# Side-chain swaps in a minibinder for a DUF35 domain protein

The target is an archaeal DUF35 domain-containing protein.

Target sequence: MGEVSRFWRESVHRYRLMGNQCGNCKRIFFPPRDVCPICHRESIGKMKEFTLSGNGTIESFSVVHDVPPAFTRQRPYIIAIIRLDDGPSVTGQIVDSDPGEVEMGKRVTSVFRRVAQEGESGIIEYGYKFVLA

Starting binder: GKYYLSIKEIIEFLRYIIRLRKKYPGVPFYVLFDQGKGELSIKFKDGKIKRKKADNMTLKELKREAERIVKKYDREHQ

Every structure and effect described here is a computer prediction, not a measurement.

## Trial 1: Arg15Lys/Val31Lys

The binder's Arg15, in the first helix, grazes target Thr91, while its Val31, in the first strand, hydrogen-bonds backbone to backbone with target Phe61. All told, the variant is predicted to bind about as strongly as the start, which remains the working design.

The binder shifts: Lys15 rests against target Ile81, and Lys31 only brushes target Phe61 and Ser62. Gains and losses may simply cancel.

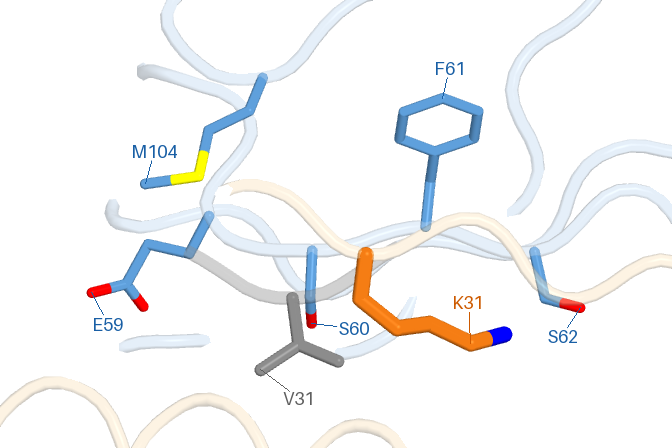
Val31Lys near target Phe61 and Ser62, with the old side chain gray, the new one orange and target residues blue. Only one of the repeated predictions is pictured each time, with dashes for its possible hydrogen bonds; a bond that most other predictions lack is treated as absent in the text.

## Trial 2: Lys43Tyr

Lys43, on the binder's second strand, lightly touches target Met104. Relative to the working design, the swap reduces predicted binding and is dropped.

No reliable pose emerges. A rigid ring may fit here less easily than flexible lysine.

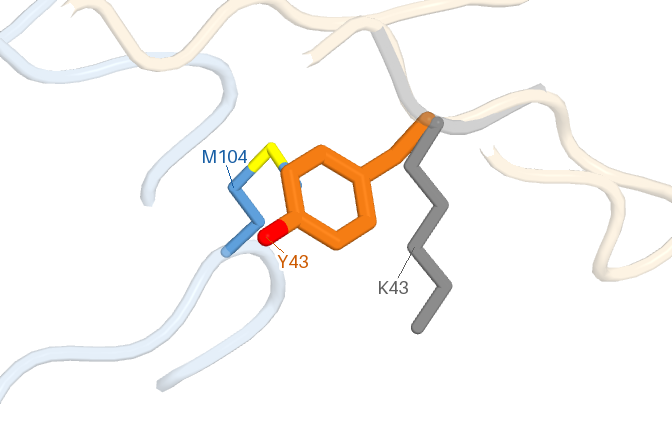
Lys43Tyr beside target Met104, overlaid on the earlier pose.

## Trial 3: Leu5Ile/Ile10Tyr

The binder's loop residue Leu5 has no lasting target contact, while its helical Ile10 sits against target Val64. Placed in the working design, the pair shifts modelled binding unfavorably and is discarded.

The variant's placement is uncertain. Tyrosine could crowd Val64, but neither swap is tested alone.

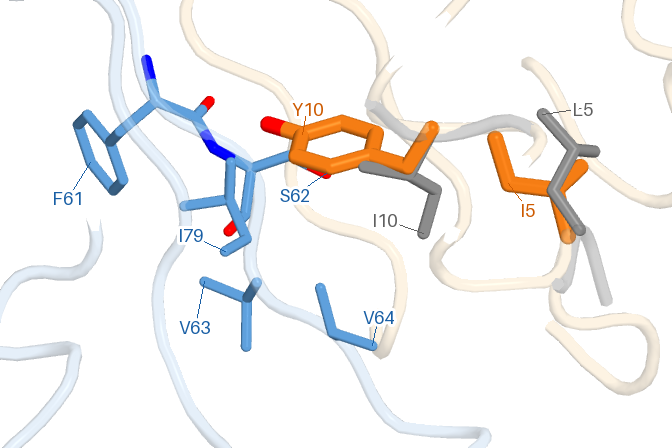
Leu5Ile/Ile10Tyr near target Val64 and Ile79, overlaid on the earlier pose.

## Trial 4: Leu5Phe/Val31Leu

Binder Leu5 makes no regular contact, and binder Val31 pairs its backbone with target Phe61. Against the working design, the prediction comes out worse, so neither swap stays.

There is no trustworthy pose to explain why these two larger hydrophobic side chains fare poorly together.

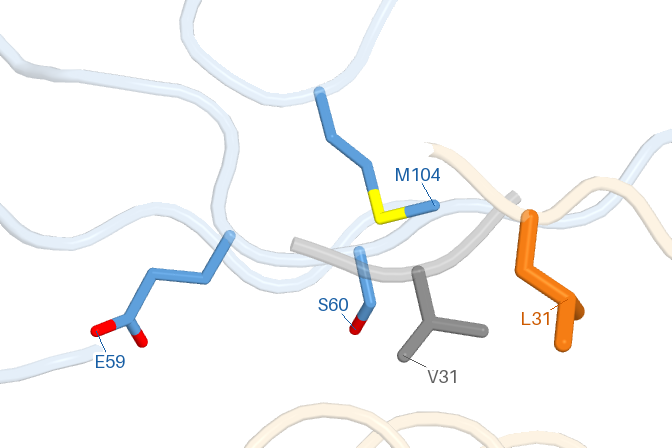
Val31Leu near target Glu59, Ser60 and Met104.

## Trial 5: Leu14Asp/Val31Thr

From the binder's helix, Leu14 covers target Ile79, Ala80 and Ile81, while binder Val31 pairs with target Phe61. Overall, the variant is expected to bind about the same, and the working design stands.

Asp14 keeps only Ile81, but Thr31 extends the backbone pairing to target Glu59. Threonine suits strands, so better pairing might offset the lost hydrophobic cover.

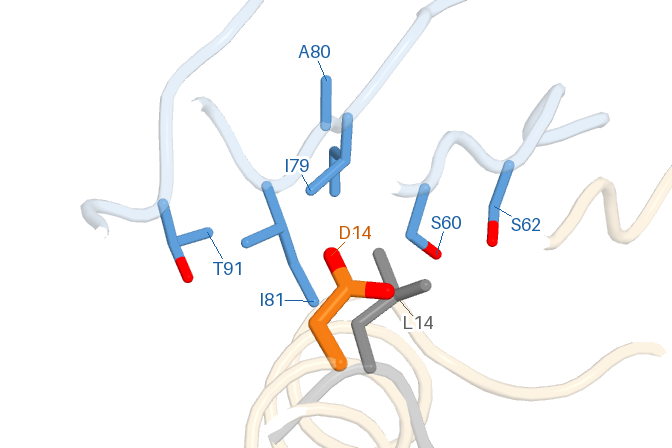
Leu14Asp near target Ile79, Ala80 and Ile81.

## Trial 6: Ile7Leu/Leu32Met

Ile7, in the binder's helix, touches target Val64 and Tyr77, and Leu32, in its first strand, lies against target Phe61. The pair improves predicted binding, and both swaps enter the working design.

Leu7 keeps those partners and adds target Pro68 and Ile79, while Met32 reaches both Phe61 and target Met104. Broader hydrophobic packing probably helps, though the credit cannot be divided.

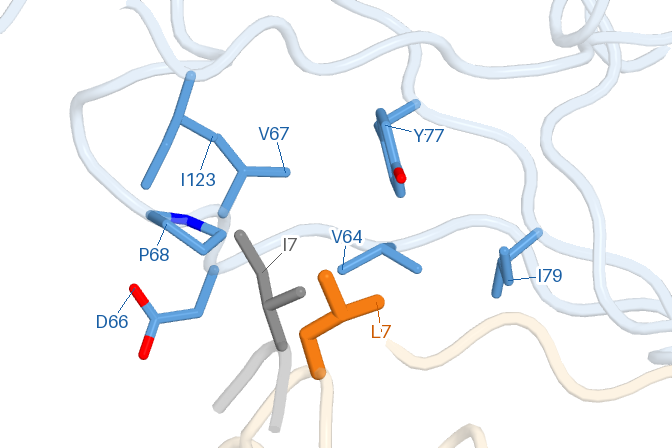
Ile7Leu among target Val64, Pro68, Tyr77 and Ile79.

## Trial 7: Leu7Gln/Ile11Leu/Tyr30Phe

Binder Leu7 fills the patch around target Val64, and its helix neighbor Ile11 meets target Ile79 and Thr91. On the binder's strand, Tyr30 lies against target Ile58, Glu59, Met104 and Gly105. Together, the swaps shift predicted binding sharply downward and are dropped.

No dependable pose results. Polar glutamine in a hydrophobic patch is a plausible cause, but reshaping position 11 or removing the tyrosine hydroxyl could also matter.

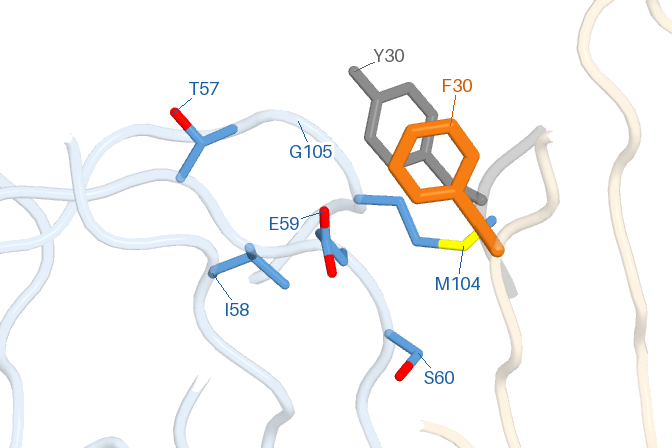
Tyr30Phe near target Ile58, Glu59, Met104 and Gly105.

## Trial 8: Leu5Arg/Met32Leu/Gln35Ser

Binder Leu5 now skims target Asp66, binder Met32 spans target Phe61 and Met104, and the binder's loop residue Gln35 leans on target His65. The computed result is far worse than the working design, which is retained.

The complex cannot be placed with confidence. Serine may be too short to replace glutamine, though any of the swaps could contribute.

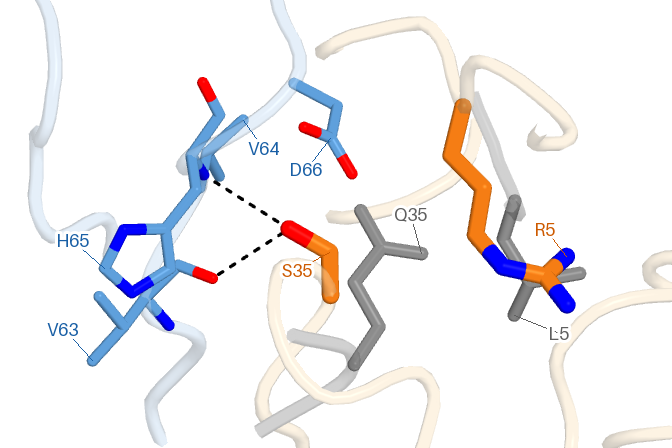
Leu5Arg and Gln35Ser near target His65 and Asp66.

## Trial 9: Leu14Pro/Phe33Leu

Binder Leu14 contacts target Ser60, Phe61 and Ile79 through Ile81. The binder's strand residue Phe33 rests on target Ser62 and makes backbone hydrogen bonds with target Phe61 through Val63. In all, the variant is predicted to bind much more weakly and is set aside.

Its pose is unresolved. Proline lacks the amide hydrogen a helix needs, making it a likely culprit, although losing the aromatic ring may also cost something.

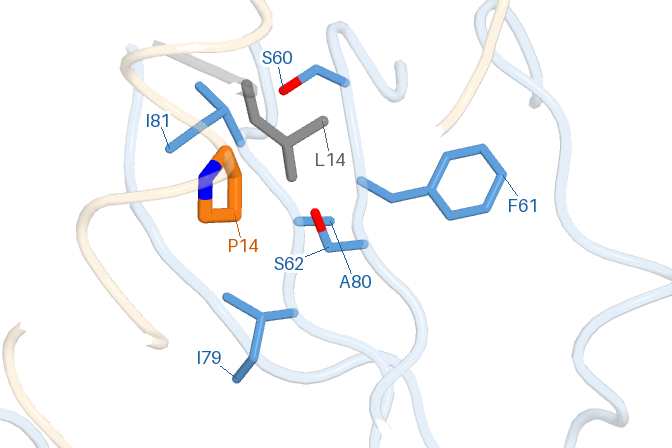
Leu14Pro near target Phe61, Ile79 and Ile81.

## Trial 10: Ile18Asp

Ile18, farther along the binder's helix, presses against target Ile81. The swap strengthens modelled binding and joins the working design.

Asp18 sits close to target Glu59, a like charge, and binder Leu7 and Ile11 lose touch with target Ile79. Binder Arg21 does gain a hydrogen bond to target Ser60, but the contacts do not clearly explain the improvement.

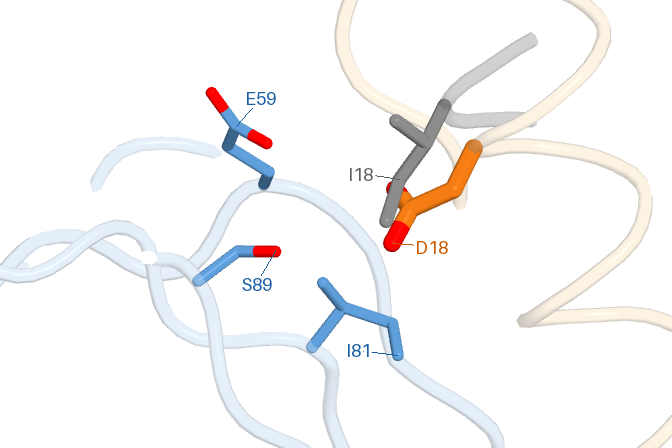
Ile18Asp near target Glu59, Ile81 and Ser89.

## Trial 11: Arg15Glu/Pro28Lys/Gly38Gln

In the working design, Arg15 in the helix, Pro28 in a loop and Gly38 in the second strand all lack lasting target contacts. The swaps shift predicted binding favorably, and all are carried forward.

Glu15 hydrogen-bonds to target Thr91, whose hydroxyl is a natural partner for a carboxylate. Binder Ile11 regains target Ile79 and binder Asp18 meets target Ile81, while some other packing is lost. Lys28 and Gln38 still have no steady partner but could act through the fold, so Glu15 cannot take sole credit.

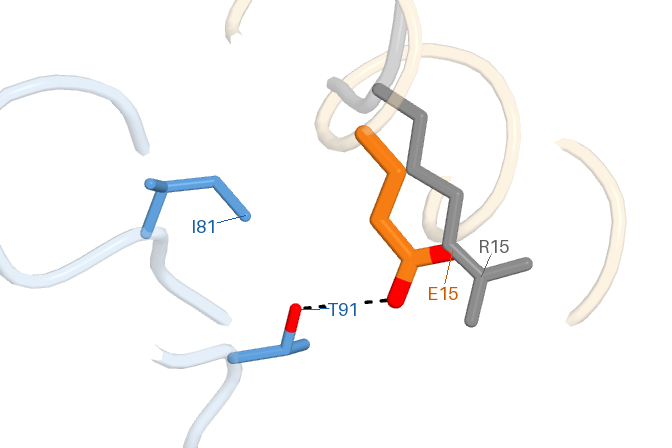
Arg15Glu near target Ile81 and Thr91.

## Trial 12: Met32Val

Binder Met32 bridges target Phe61 and Met104. Compared with the working design, the prediction is far worse, so methionine stays.

Val32 touches the same residues, though binder Gln35 loses its packing against target Asp66. Short, beta-branched valine may fill the space poorly, but the contacts hardly account for so large a drop.

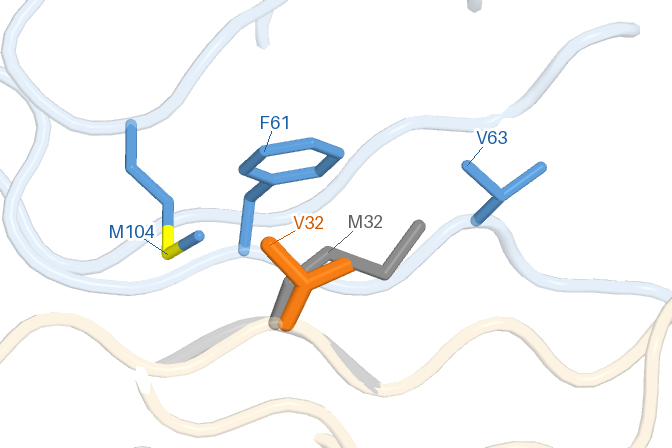
Met32Val near target Phe61 and Met104.

## Trial 13: Val31Arg/Lys43Phe

Binder Val31 now pairs its backbone with target Glu59 and Phe61, and binder Lys43 rests on target Met104. Taken together, the swaps give a variant expected to bind far more weakly, and both are dropped.

No convincing pose appears. The earlier Lys43Tyr result casts suspicion on the aromatic ring, without clearing Arg31.

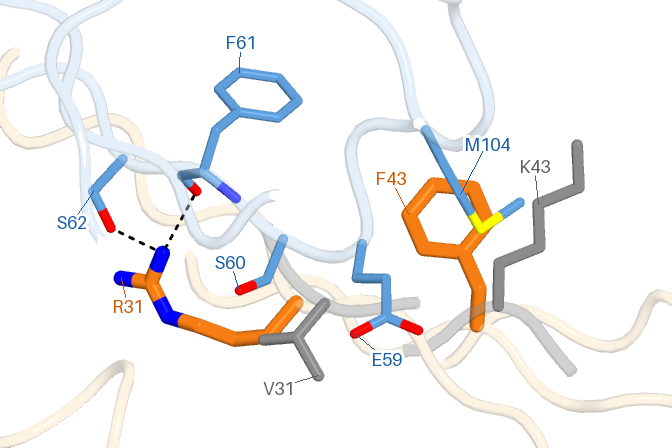
Val31Arg/Lys43Phe near target Glu59, Phe61 and Met104.

## Trial 14: Met32Leu

Binder Met32 again starts out against target Phe61 and Met104. This swap does essentially nothing to predicted binding, and the working design keeps methionine.

Leu32 holds both contacts, apparently supplying reach that valine lacks. This hints that Leu7 mattered more in trial 6, and Leu5Arg or Gln35Ser in trial 8, although the design has changed since.

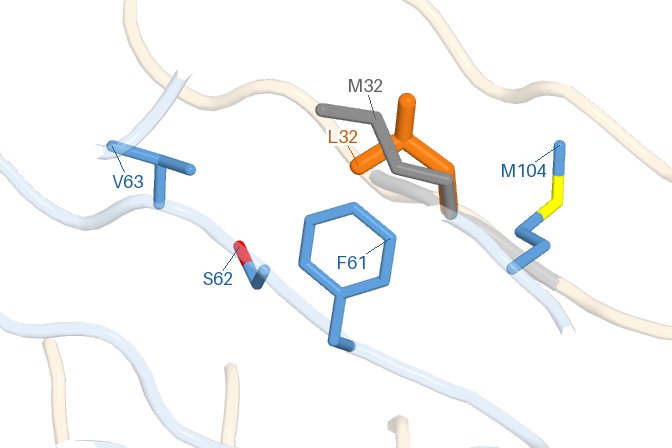
Met32Leu near target Phe61 and Met104.

## Trial 15: Tyr30Val/Asp34Met

On the binder's first strand, Tyr30 covers target Glu59, Met104 and Gly105, while Asp34 has no regular partner. Introduced into the working design, the pair sharply lowers modelled binding and is discarded.

The docking becomes uncertain. Valine probably cannot cover the surface that tyrosine does, but the effect of Met34 is unknown.

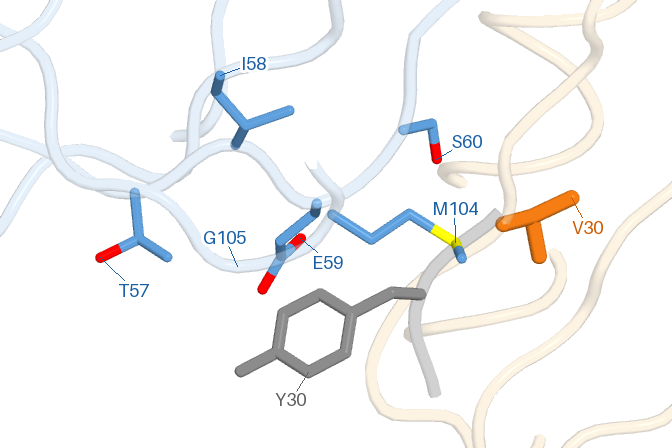
Tyr30Val near target Glu59, Met104 and Gly105, overlaid on the earlier pose.

## Trial 16: Ser41Trp

Ser41, on the binder's second strand, just brushes target Met104. The computed outcome is about equivalent to the working design, so serine remains.

Trp41 makes the same glancing contact, suggesting that its bulk stays mostly outside the interface.

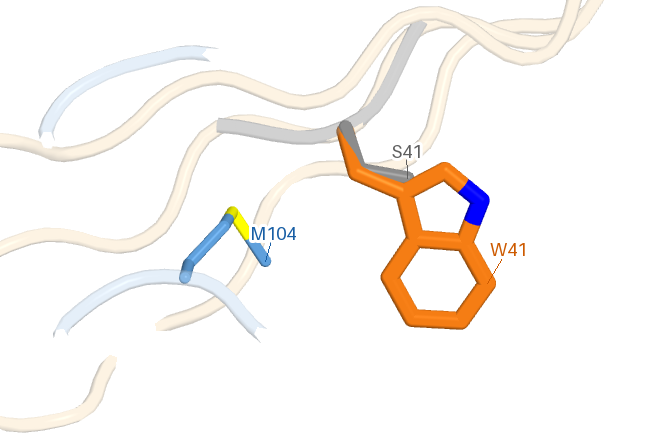
Ser41Trp beside target Met104.

## Trial 17: Leu14Ile

Binder Leu14 nestles against target Phe61, Ile79 and Ile81. On balance, the variant is predicted to bind no differently, and leucine is kept.

Ile14 retains both isoleucines and trades Phe61 for target Ser60 and Ala80, while binder Leu7 and Lys8 pick up target Ile123. The site seems tolerant of either shape.

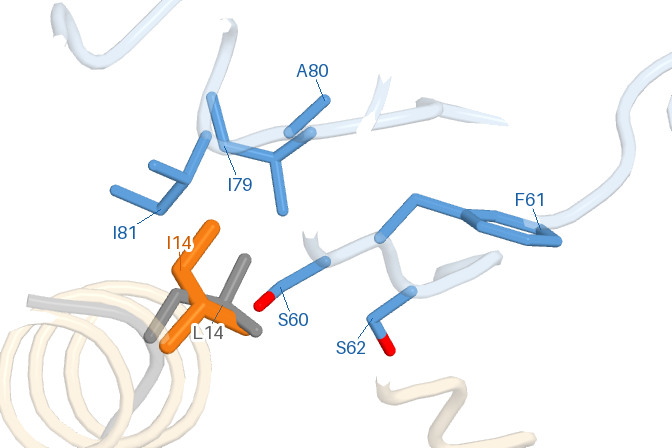
Leu14Ile near target Ser60, Phe61, Ile79 and Ile81.

## The final design

The best design comes from trial 11. It carries Ile7Leu/Arg15Glu/Ile18Asp/Pro28Lys/Leu32Met/Gly38Gln and is predicted to bind far better than the start, with a confidently modelled interface.

Final binder: GKYYLSLKEIIEFLEYIDRLRKKYPGVKFYVMFDQGKQELSIKFKDGKIKRKKADNMTLKELKREAERIVKKYDREHQ

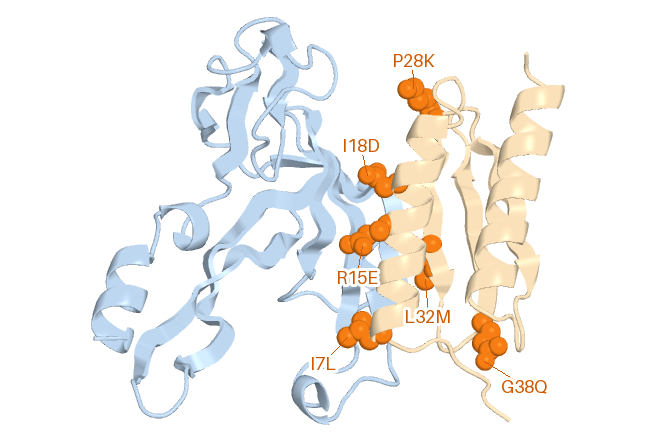
The final complex, with the target pale blue, the binder pale orange and changed side chains as orange spheres.

## What this target wants

The predictions favor a binder strand paired with the target's backbone from Glu59 to Val63, through binder positions 31, 33 and 35. Along that strand, they favor keeping Tyr30 and a long hydrophobic side chain, methionine or leucine, at 32 against target Phe61 and Met104. In the following loop, Gln35 hydrogen-bonds to the backbone of target His65 and Asp66.

On the helix, they favor aliphatic side chains at 7, 10, 11 and 14, covering target Val64, Pro68, Phe71, Tyr77, Ile79 and Ile81, with some latitude at 14. Polar partners come next. Binder Glu15 bonds to target Thr91, and binder Arg21 forms a salt bridge with target Glu59. In the final model, binder Asp18 forms a salt bridge with target Arg83 and a hydrogen bond with target Ser89, which may outweigh repulsion from Glu59.

The clearest things to avoid in the binder are valine at 32 and tyrosine at 43, each predicted to weaken binding on its own. Proline within the helix, glutamine at 7, and smaller side chains at 30 or 35 also look unfavorable, though each appears only alongside other swaps.